A binder at this site faces a mixed chemical surface: a helix with exposed hydrophobic side chains lies beside strands and loops bearing charges and polar backbone groups. Covering it means burying the greasy parts while compensating the polar ones for lost water. The target is a cyclic nucleotide-binding domain-containing protein from Capnocytophaga, and the binder is a nanobody. All structures and effects here come from computation, not experiment.

Target sequence: MLLNYFSSLTPLTEKESALIDSLFVERTFRKRETLWQEGDPCKYFYFVEEGCLKLYKVDDKGGEHIFQFATENHWLTDMRSFQEKTPSLLTAEALEETSTRAITLENLNRLYEEIPALNLVFRKLSERNQQVLQDRILELLSGSAQDCYVSFSKHYPQLIHRLPQTQIAAFLGITPEFFSKMKAQLLRQ

Starting nanobody: EVQLVESGGGLVQTGGSLRLSCTASGSTFNFNVMGWYRQVPGTQYELVAGILSDGLAVYEDSVKGRFTISRDNAKNTLYLQMNSLKPEDTGMYYCAGRSRDSNTASWGQGTQVTVSS

Structure prediction before any mutation:
């Protein structure tokens, strides 16, 4: 629940909770439905209440590159497209039936003005996301695909059994065929 | 197998600029992540900057605001624009990238950057 997410991070009055609930709209998506496509602006910042989303790009050879998964209590957007109102370079898609609470930039700015404590909440979220990106780039360049898989397993244990193996491979930046070979080798160790 | 070749290194005075290039030869430029490392002899490699295929980039704190990483997929080229160079930026600079078919990153042979006082 969206309000439980915020109240776990900062105290909220009943009036503040009602404002949050009024400015976030419900958005639901069927499996494989896109939230937006590459070339379209991303109009919302999405909070996942139930389900799973991916943020990805397809290269010229049909290879999928997944940059983020978002499942329950996680956020998803293309921040540059959302804030600058420019076309997104990425596509967002539901991997299963997904329910979200979504907010426009304008209404998010109203929340910052009316509930100043939310500035700290979203600043901490942004700082954490930047650290995750830095760690991921370091692992991809300095480590092995096996190290990246072990790291994924530790950080997203609920997703290992929930996601298709081809989607995990796309997140790790390897082909499904290489992923299968890599996992077979790990089991023999 | 993709071969990475760096160029653009050289001798420059403090406060100067250099632009490093890294070109992939032999096959497609399908790296999901690329980056620049540097090393002063006798030290460990340091990630200077990294970039994902969508253009999201990270920088080592000491170069943030002075260096810019970019990639041009059409030209199979990774760039590092280095401005306001300091003597402590002196080192061998390596291009690295990891393709989807590899367990580990591919590395170039390096290009020397020397910043004089």
């Amino acid at each position: 629940m969206l309000l439980n997410y915020f109240s776990s991070l900062t105290p909220l009055t009943e009036k503040e909770s009602a404002l949050i609930d009024s400015l976030f709209v419900e958005r639901t998506f069927r499996k494989r439905e896109t939230l937006w496509q590459e070339g379209d602006p991303c109009k919302y910042f999405y909070f996942v209440e139930e389900g799973c989303l991916k943020l990805y790009k397809v290269d010229d050879k049909g290879g999928e590159h997944i940059f983020q998964f978002a499942t329950e209590n996680h956020w998803l957007t293309d921040m540059r497209s959302f804030q600058e109102k420019t076309p997104s370079l990425l596509t967002a898609e539901a991997l299963e039936e997904t329910s979200t609470r979504a907010i426009t930039l304008e209404n998010l700015n109203r929340l910052y003005e009316e509930i100043p404590a939310l500035n700290l909440v979203f600043r901490k979220l942004s700082e954490r996301n930047q650290q995750v990106l830095q760690d991921r780039i370091l692992e991809l360049l300095s480590g092995s695909a096996q190290d990246c898989y072990v790291s994924f397993s530790k950080h997203y244990p609920q997703l290992i059994h929930r996601l298709p193996q081809t989607q995990i491979a796309a997140f790790l930046g390897i082909t499904p065929e290489f992923f299968s070979k890599m996992k077979a080798q790990l089991l023999r160790q | 197998e993709v071969q990475l070749v760096e160029s653009g290194g050289g001798l420059v005075q403090t406060g100067g600029s250099l632009r490093l290039s890294c070109t992939a030869s032999g096959s497609t430029f399908n790296f999901n992540v690329m980056g620049w490392y540097r090393q002063v002899p006798g030290t460990q490699y340091e990630l200077v900057a990294g970039i994902l295929s969508d253009g999201l980039a990270v920088y080592e704190d000491s170069v943030k605001g002075r260096f810019t990483i970019s990639r041009d997929n059409a030209k199979n080229t990774l760039y590092l624009q280095m401005n306001s160079l300091k003597p402590e930026d002196t080192g061998m600079y390596y291009c690295a990238g990891r393709s989807r078919d590899s367990n580990t990153a591919s590395w170039g042979q390096g290009t020397q950057v020397t910043v004089s006082s």

Numbering is sequential along each chain. Each design modifies the working design, the best one so far.

## Design 1

Q: Binder R98, in CDR3, rests against target L140 and hydrogen-bonds to the L172 backbone. What does R98I do?

A: The edit is predicted to be deleterious. No reliable pose emerges, but losing the hydrogen-bond donor is a plausible cause.

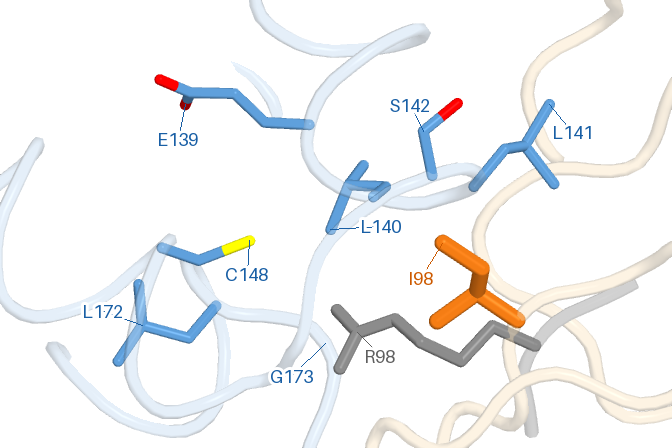
R98I overlaid on the earlier pose near target L140 and L172, with the old side chain gray, the new orange and target residues blue. Only one of the repeated predictions is pictured each time, with dashes for its possible hydrogen bonds; only those that persist from model to model count as bonds in the text.

## Design 2

Q: Binder A57, in CDR2, grazes target Q130. Binder R100, in CDR3, contacts target G63, H65, G173 and I174 and pairs backbones with T175. How do A57D and R100Y fare together?

A: They are predicted to be deleterious. The complex is uncertain, and neither edit can be blamed alone.

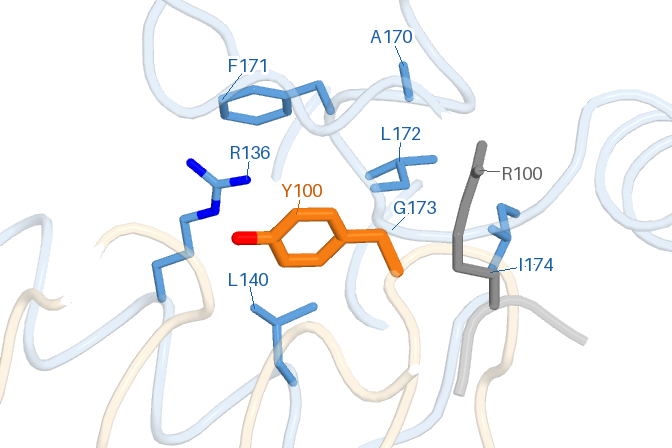
R100Y overlaid on the earlier pose near target G173 and I174.

## Design 3

Q: Binder G35, in CDR1, brushes target L141, while binder D101, in CDR3, skims target T175 and F178. What follows from G35L with D101Q?

A: This pair is predicted to be deleterious and yields no dependable pose. Leucine may crowd the interface, though the edits' effects cannot be separated.

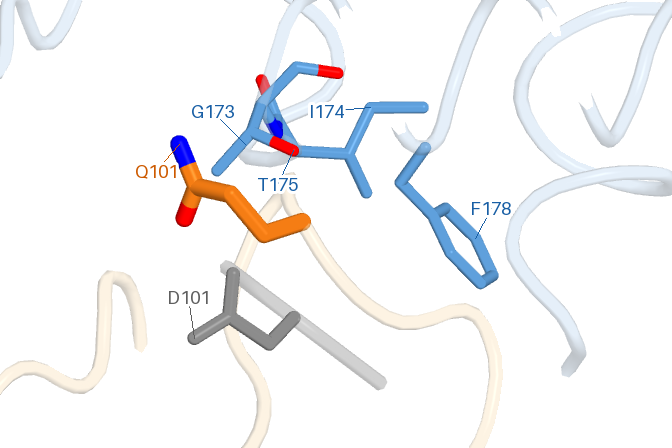
D101Q overlaid on the earlier pose near target T175 and F178.

## Design 4

Q: Binder D54, in CDR2, lies against target F67. What about D54Y?

A: Tyrosine is predicted to be beneficial and joins the working design. It contacts target K57, H65 and F67, where an aromatic ring probably fits better than a carboxylate. Binder L56 also gains F67, while binder T28, L52 and R100 lose target K61, L133 and G63, respectively.

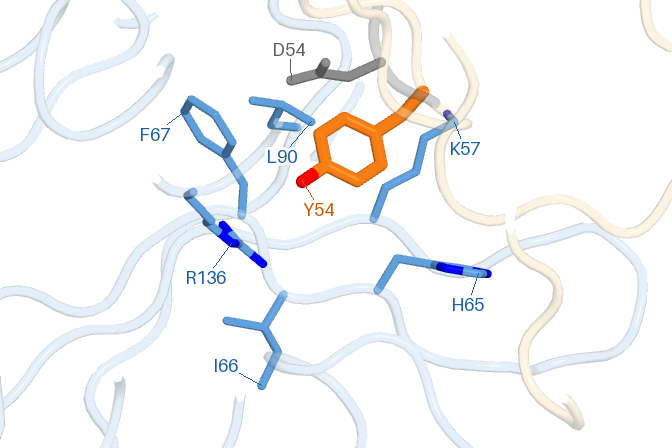
D54Y with target K57, H65 and F67.

## Design 5

Q: Binder V33, in CDR1, sits against target L140 and L141. How does V33I fare?

A: It is predicted to be deleterious. Isoleucine keeps both contacts and adds target I137, so the contacts do not explain the result.

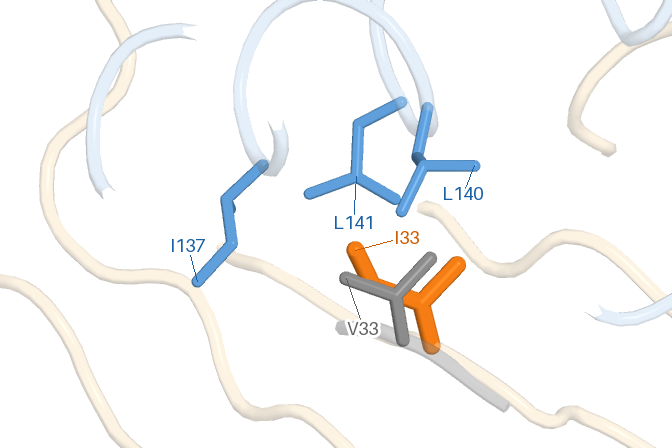
V33I with target I137, L140 and L141.

## Design 6

Q: Binder R100 now contacts target H65, G173 and I174, alongside its backbone bond to T175. What does R100L do?

A: Leucine is predicted to be deleterious. It keeps those contacts except I174, and binder Y54 gains target L90. Arginine's reach or polar tip may matter here.

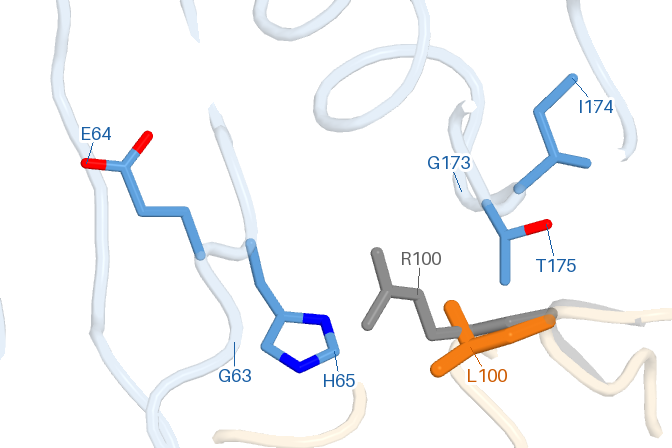
R100L with target H65, G173, I174 and T175.

## Design 7

Q: Binder Y59, in CDR2, only just reaches target Q134. What is the effect of Y59F?

A: The edit is predicted to be neutral and is not kept. Phenylalanine stays equally peripheral, suggesting that the hydroxyl contributes little. Binder V33 gains target I137, while binder N103 loses target F178.

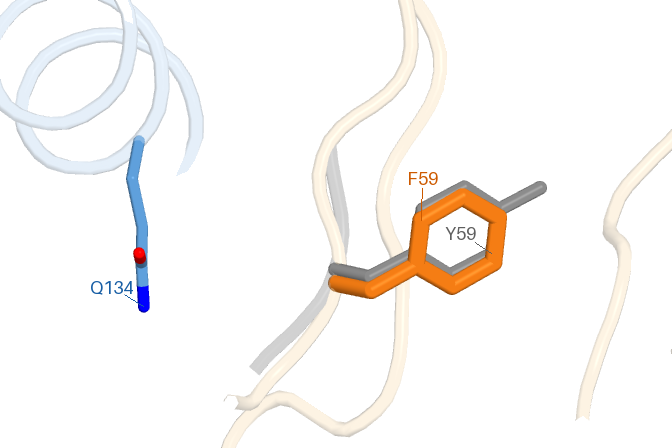
Y59F with target Q134.

## Design 8

Q: Binder L52, in CDR2, nestles against target F67 and I137. How does L52R fare?

A: Arginine is predicted to be strongly deleterious, with no trustworthy pose. Burying a long, charged side chain against hydrophobic partners is probably costly.

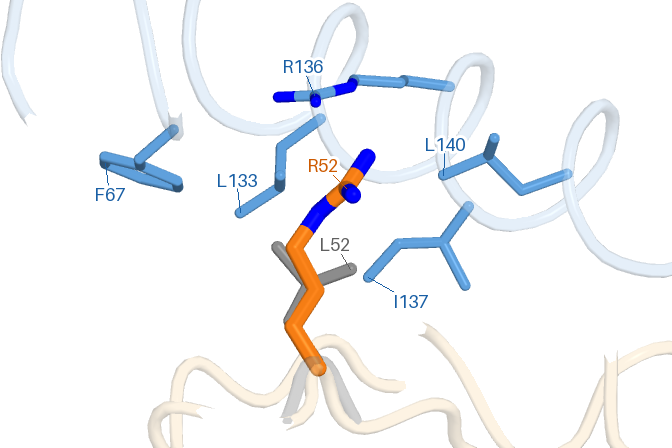
L52R overlaid on the earlier pose near target F67, R136 and I137.

## Design 9

Q: Binder G35 makes glancing contact with target L141. What happens with G35N?

A: The edit is predicted to be strongly deleterious, and the binder cannot be placed reliably. There may be no room for a side chain, which would also fit the design containing G35L.

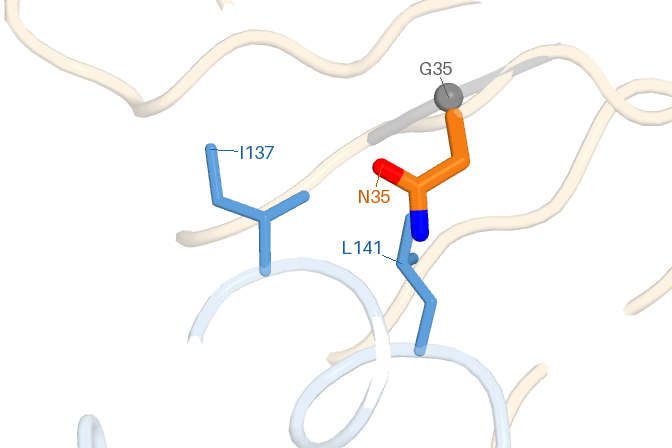
G35N overlaid on the earlier pose near target I137 and L141.

## Design 10

Q: Binder R100 still lies along target H65, G173 and I174 and bonds to the T175 backbone. What does R100K do?

A: Although it preserves the charge, it is predicted to be strongly deleterious. Lysine merely skims these residues, the backbone bond disappears, and binder L56 loses target F67. Positive charge alone appears insufficient.

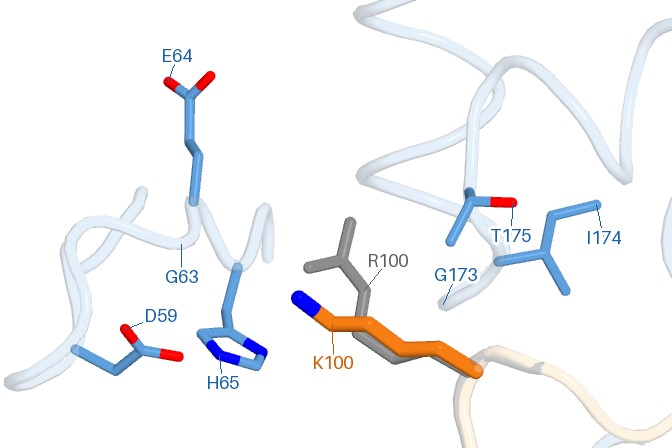
R100K with target H65, G173, I174 and T175.

## Design 11

Q: Binder N32, in CDR1, touches target G173 and hydrogen-bonds to its backbone. Binder T104, in CDR3, contacts target S144. How do N32Y and T104R fare?

A: Together they are predicted to be strongly beneficial, and both enter the working design. Y32 packs against target H65, F67, L140 and G173 and hydrogen-bonds to R136 and the I66 and F171 backbones, while R104 retains target S144. Binder R100 gains a bond to the target E64 backbone, binder Y54 trades target H65 for L90, and binder L56 loses target F67. Tyrosine's ring and hydroxyl plausibly suit this mixed pocket, but neither edit is tested alone.

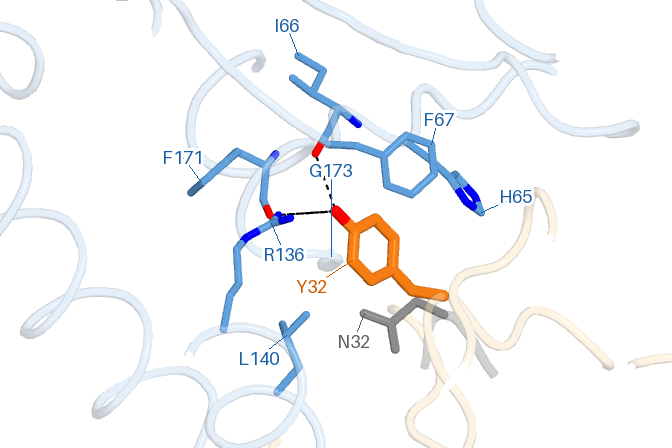
N32Y with target H65, I66, F67, R136 and F171.

## Design 12

Q: Binder G50, in CDR2, lightly touches target I137. What follows from G50R?

A: It is predicted to be strongly deleterious and leaves the pose unresolved. Arginine probably brings too much bulk against the hydrophobic helix face.

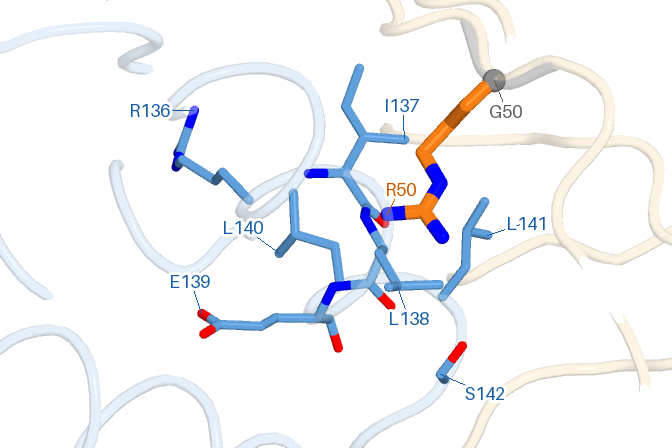
G50R overlaid on the earlier pose near target I137 and L141.

## Design 13

Q: Binder Y59 remains in marginal contact with target Q134. What does Y59D do?

A: Aspartate is predicted to be beneficial and is carried forward. It only grazes target Q130 and Q134, but neighboring binder E60 gains a hydrogen bond to Q134. Binder Y54 shifts from target L90 to H65, and binder L56 from target L133 to F67. The benefit may therefore be indirect.

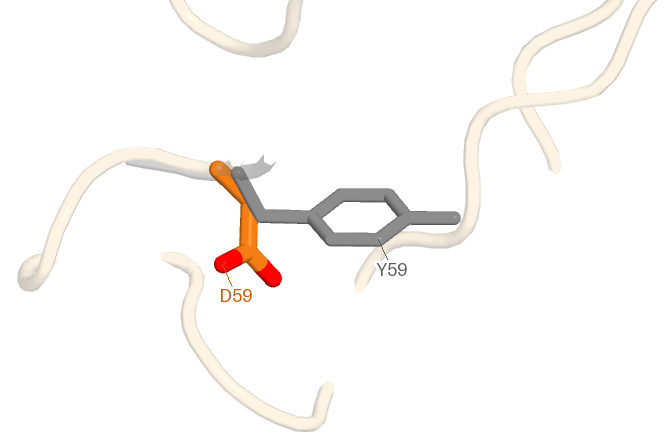
Y59D on the binder, with no target residue close enough to draw.

## Design 14

Q: Binder G50 brushes target I137, and binder L52 leans on target F67 and I137. What about G50P with L52Q?

A: The combination is predicted to be strongly deleterious. P50 packs against I137 and binder R100 bonds to target H65, but Q52 makes only faint contacts. Binder Y32 and Y54 lose target F67, and binder E60 loses its bond to target Q134. Glutamine's polarity, proline's rigidity or both may disturb the hydrophobic cluster.

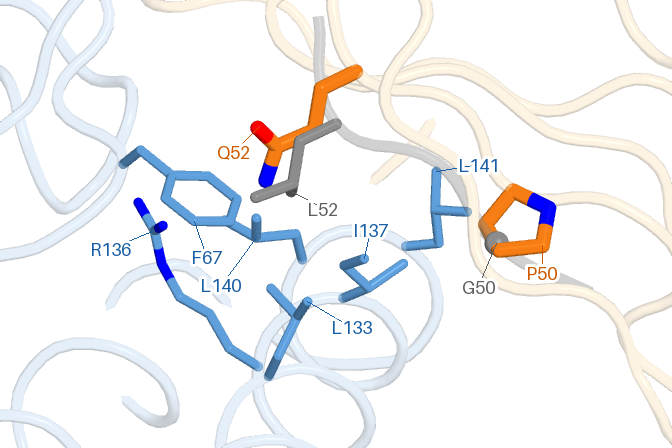
G50P and L52Q with target F67, I137 and L140.

## Design 15

Q: Binder D59 sits at the fringe of target Q130 and Q134. How does D59T fare?

A: Threonine is predicted to be deleterious. It grazes only Q134, while binder R98 and R100 lose target A145 and G63, respectively. Local contacts offer no clear reason for the preference for aspartate.

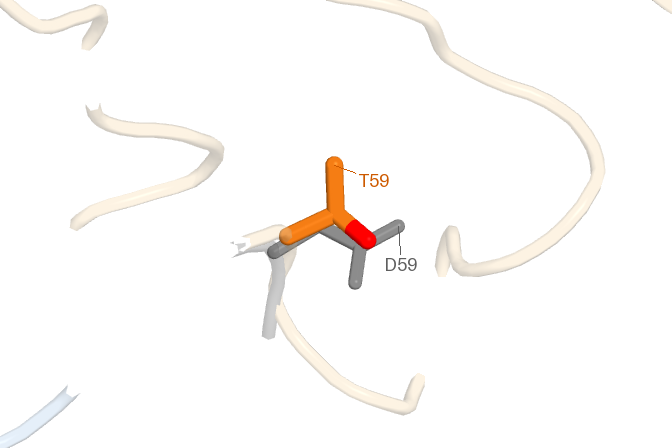
D59T on the binder, with no target residue close enough to draw.

## Design 16

Q: Binder R100 now contacts target G63, H65, G173, I174 and T175 and bonds to the E64 and T175 backbones. What does R100K do in this setting?

A: It is predicted to be deleterious. Lysine forms a salt bridge with target D59 and a hydrogen bond to H65, but gives up the E64 bond and the packing against G63 and T175. Arginine's longer reach and broad guanidinium group seem better suited to spanning this region.

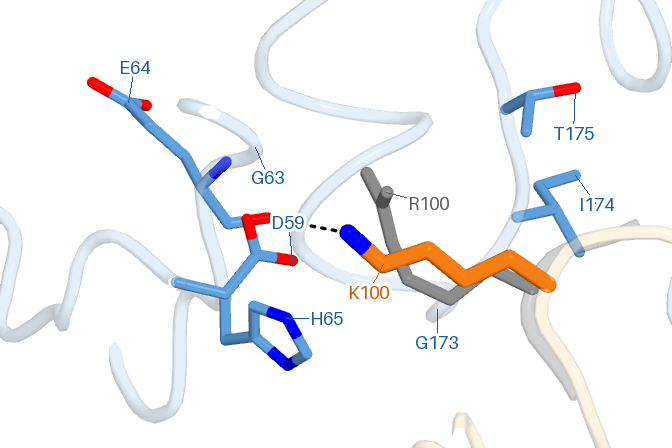
R100K with target D59, E64, H65 and T175.

## The final design

Design 13 is the best overall. It carries N32Y, D54Y, Y59D and T104R, a set predicted to be strongly beneficial relative to the start, and its interface is modelled with confidence.

Final nanobody: EVQLVESGGGLVQTGGSLRLSCTASGSTFNFYVMGWYRQVPGTQYELVAGILSYGLAVDEDSVKGRFTISRDNAKNTLYLQMNSLKPEDTGMYYCAGRSRDSNRASWGQGTQVTVSS

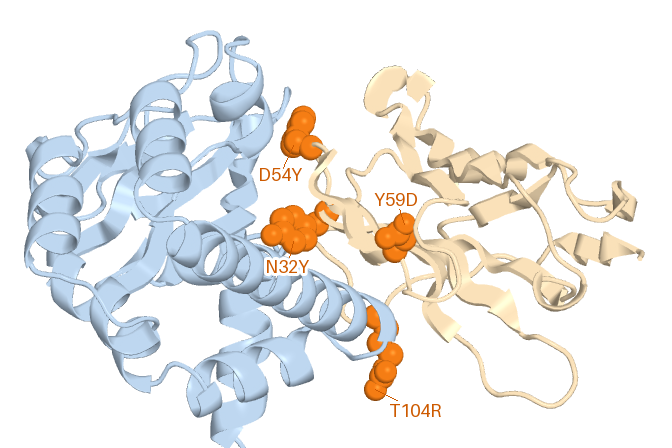
The final complex, with the target pale blue, the binder pale orange and side chains that differ from the start as orange spheres.

The predictions favor hydrophobic cover for the target helix from L133 to L141, supplied by binder V33, Y37, L47, L52 and V58. Around target F67, they favor leucine at binder position 52 and tyrosines at 54 and 32, the last assessed only together with R104. Polar contacts come from binder R98, R100 and N103, which hydrogen-bond to the target backbone. At the rim, aspartate is preferred at binder position 59.

The predictions argue against enlarging binder G35, G50 or V33, putting charged or polar residues at 52, and replacing R98 or R100. Even lysine, with a new salt bridge, is not expected to match arginine at position 100.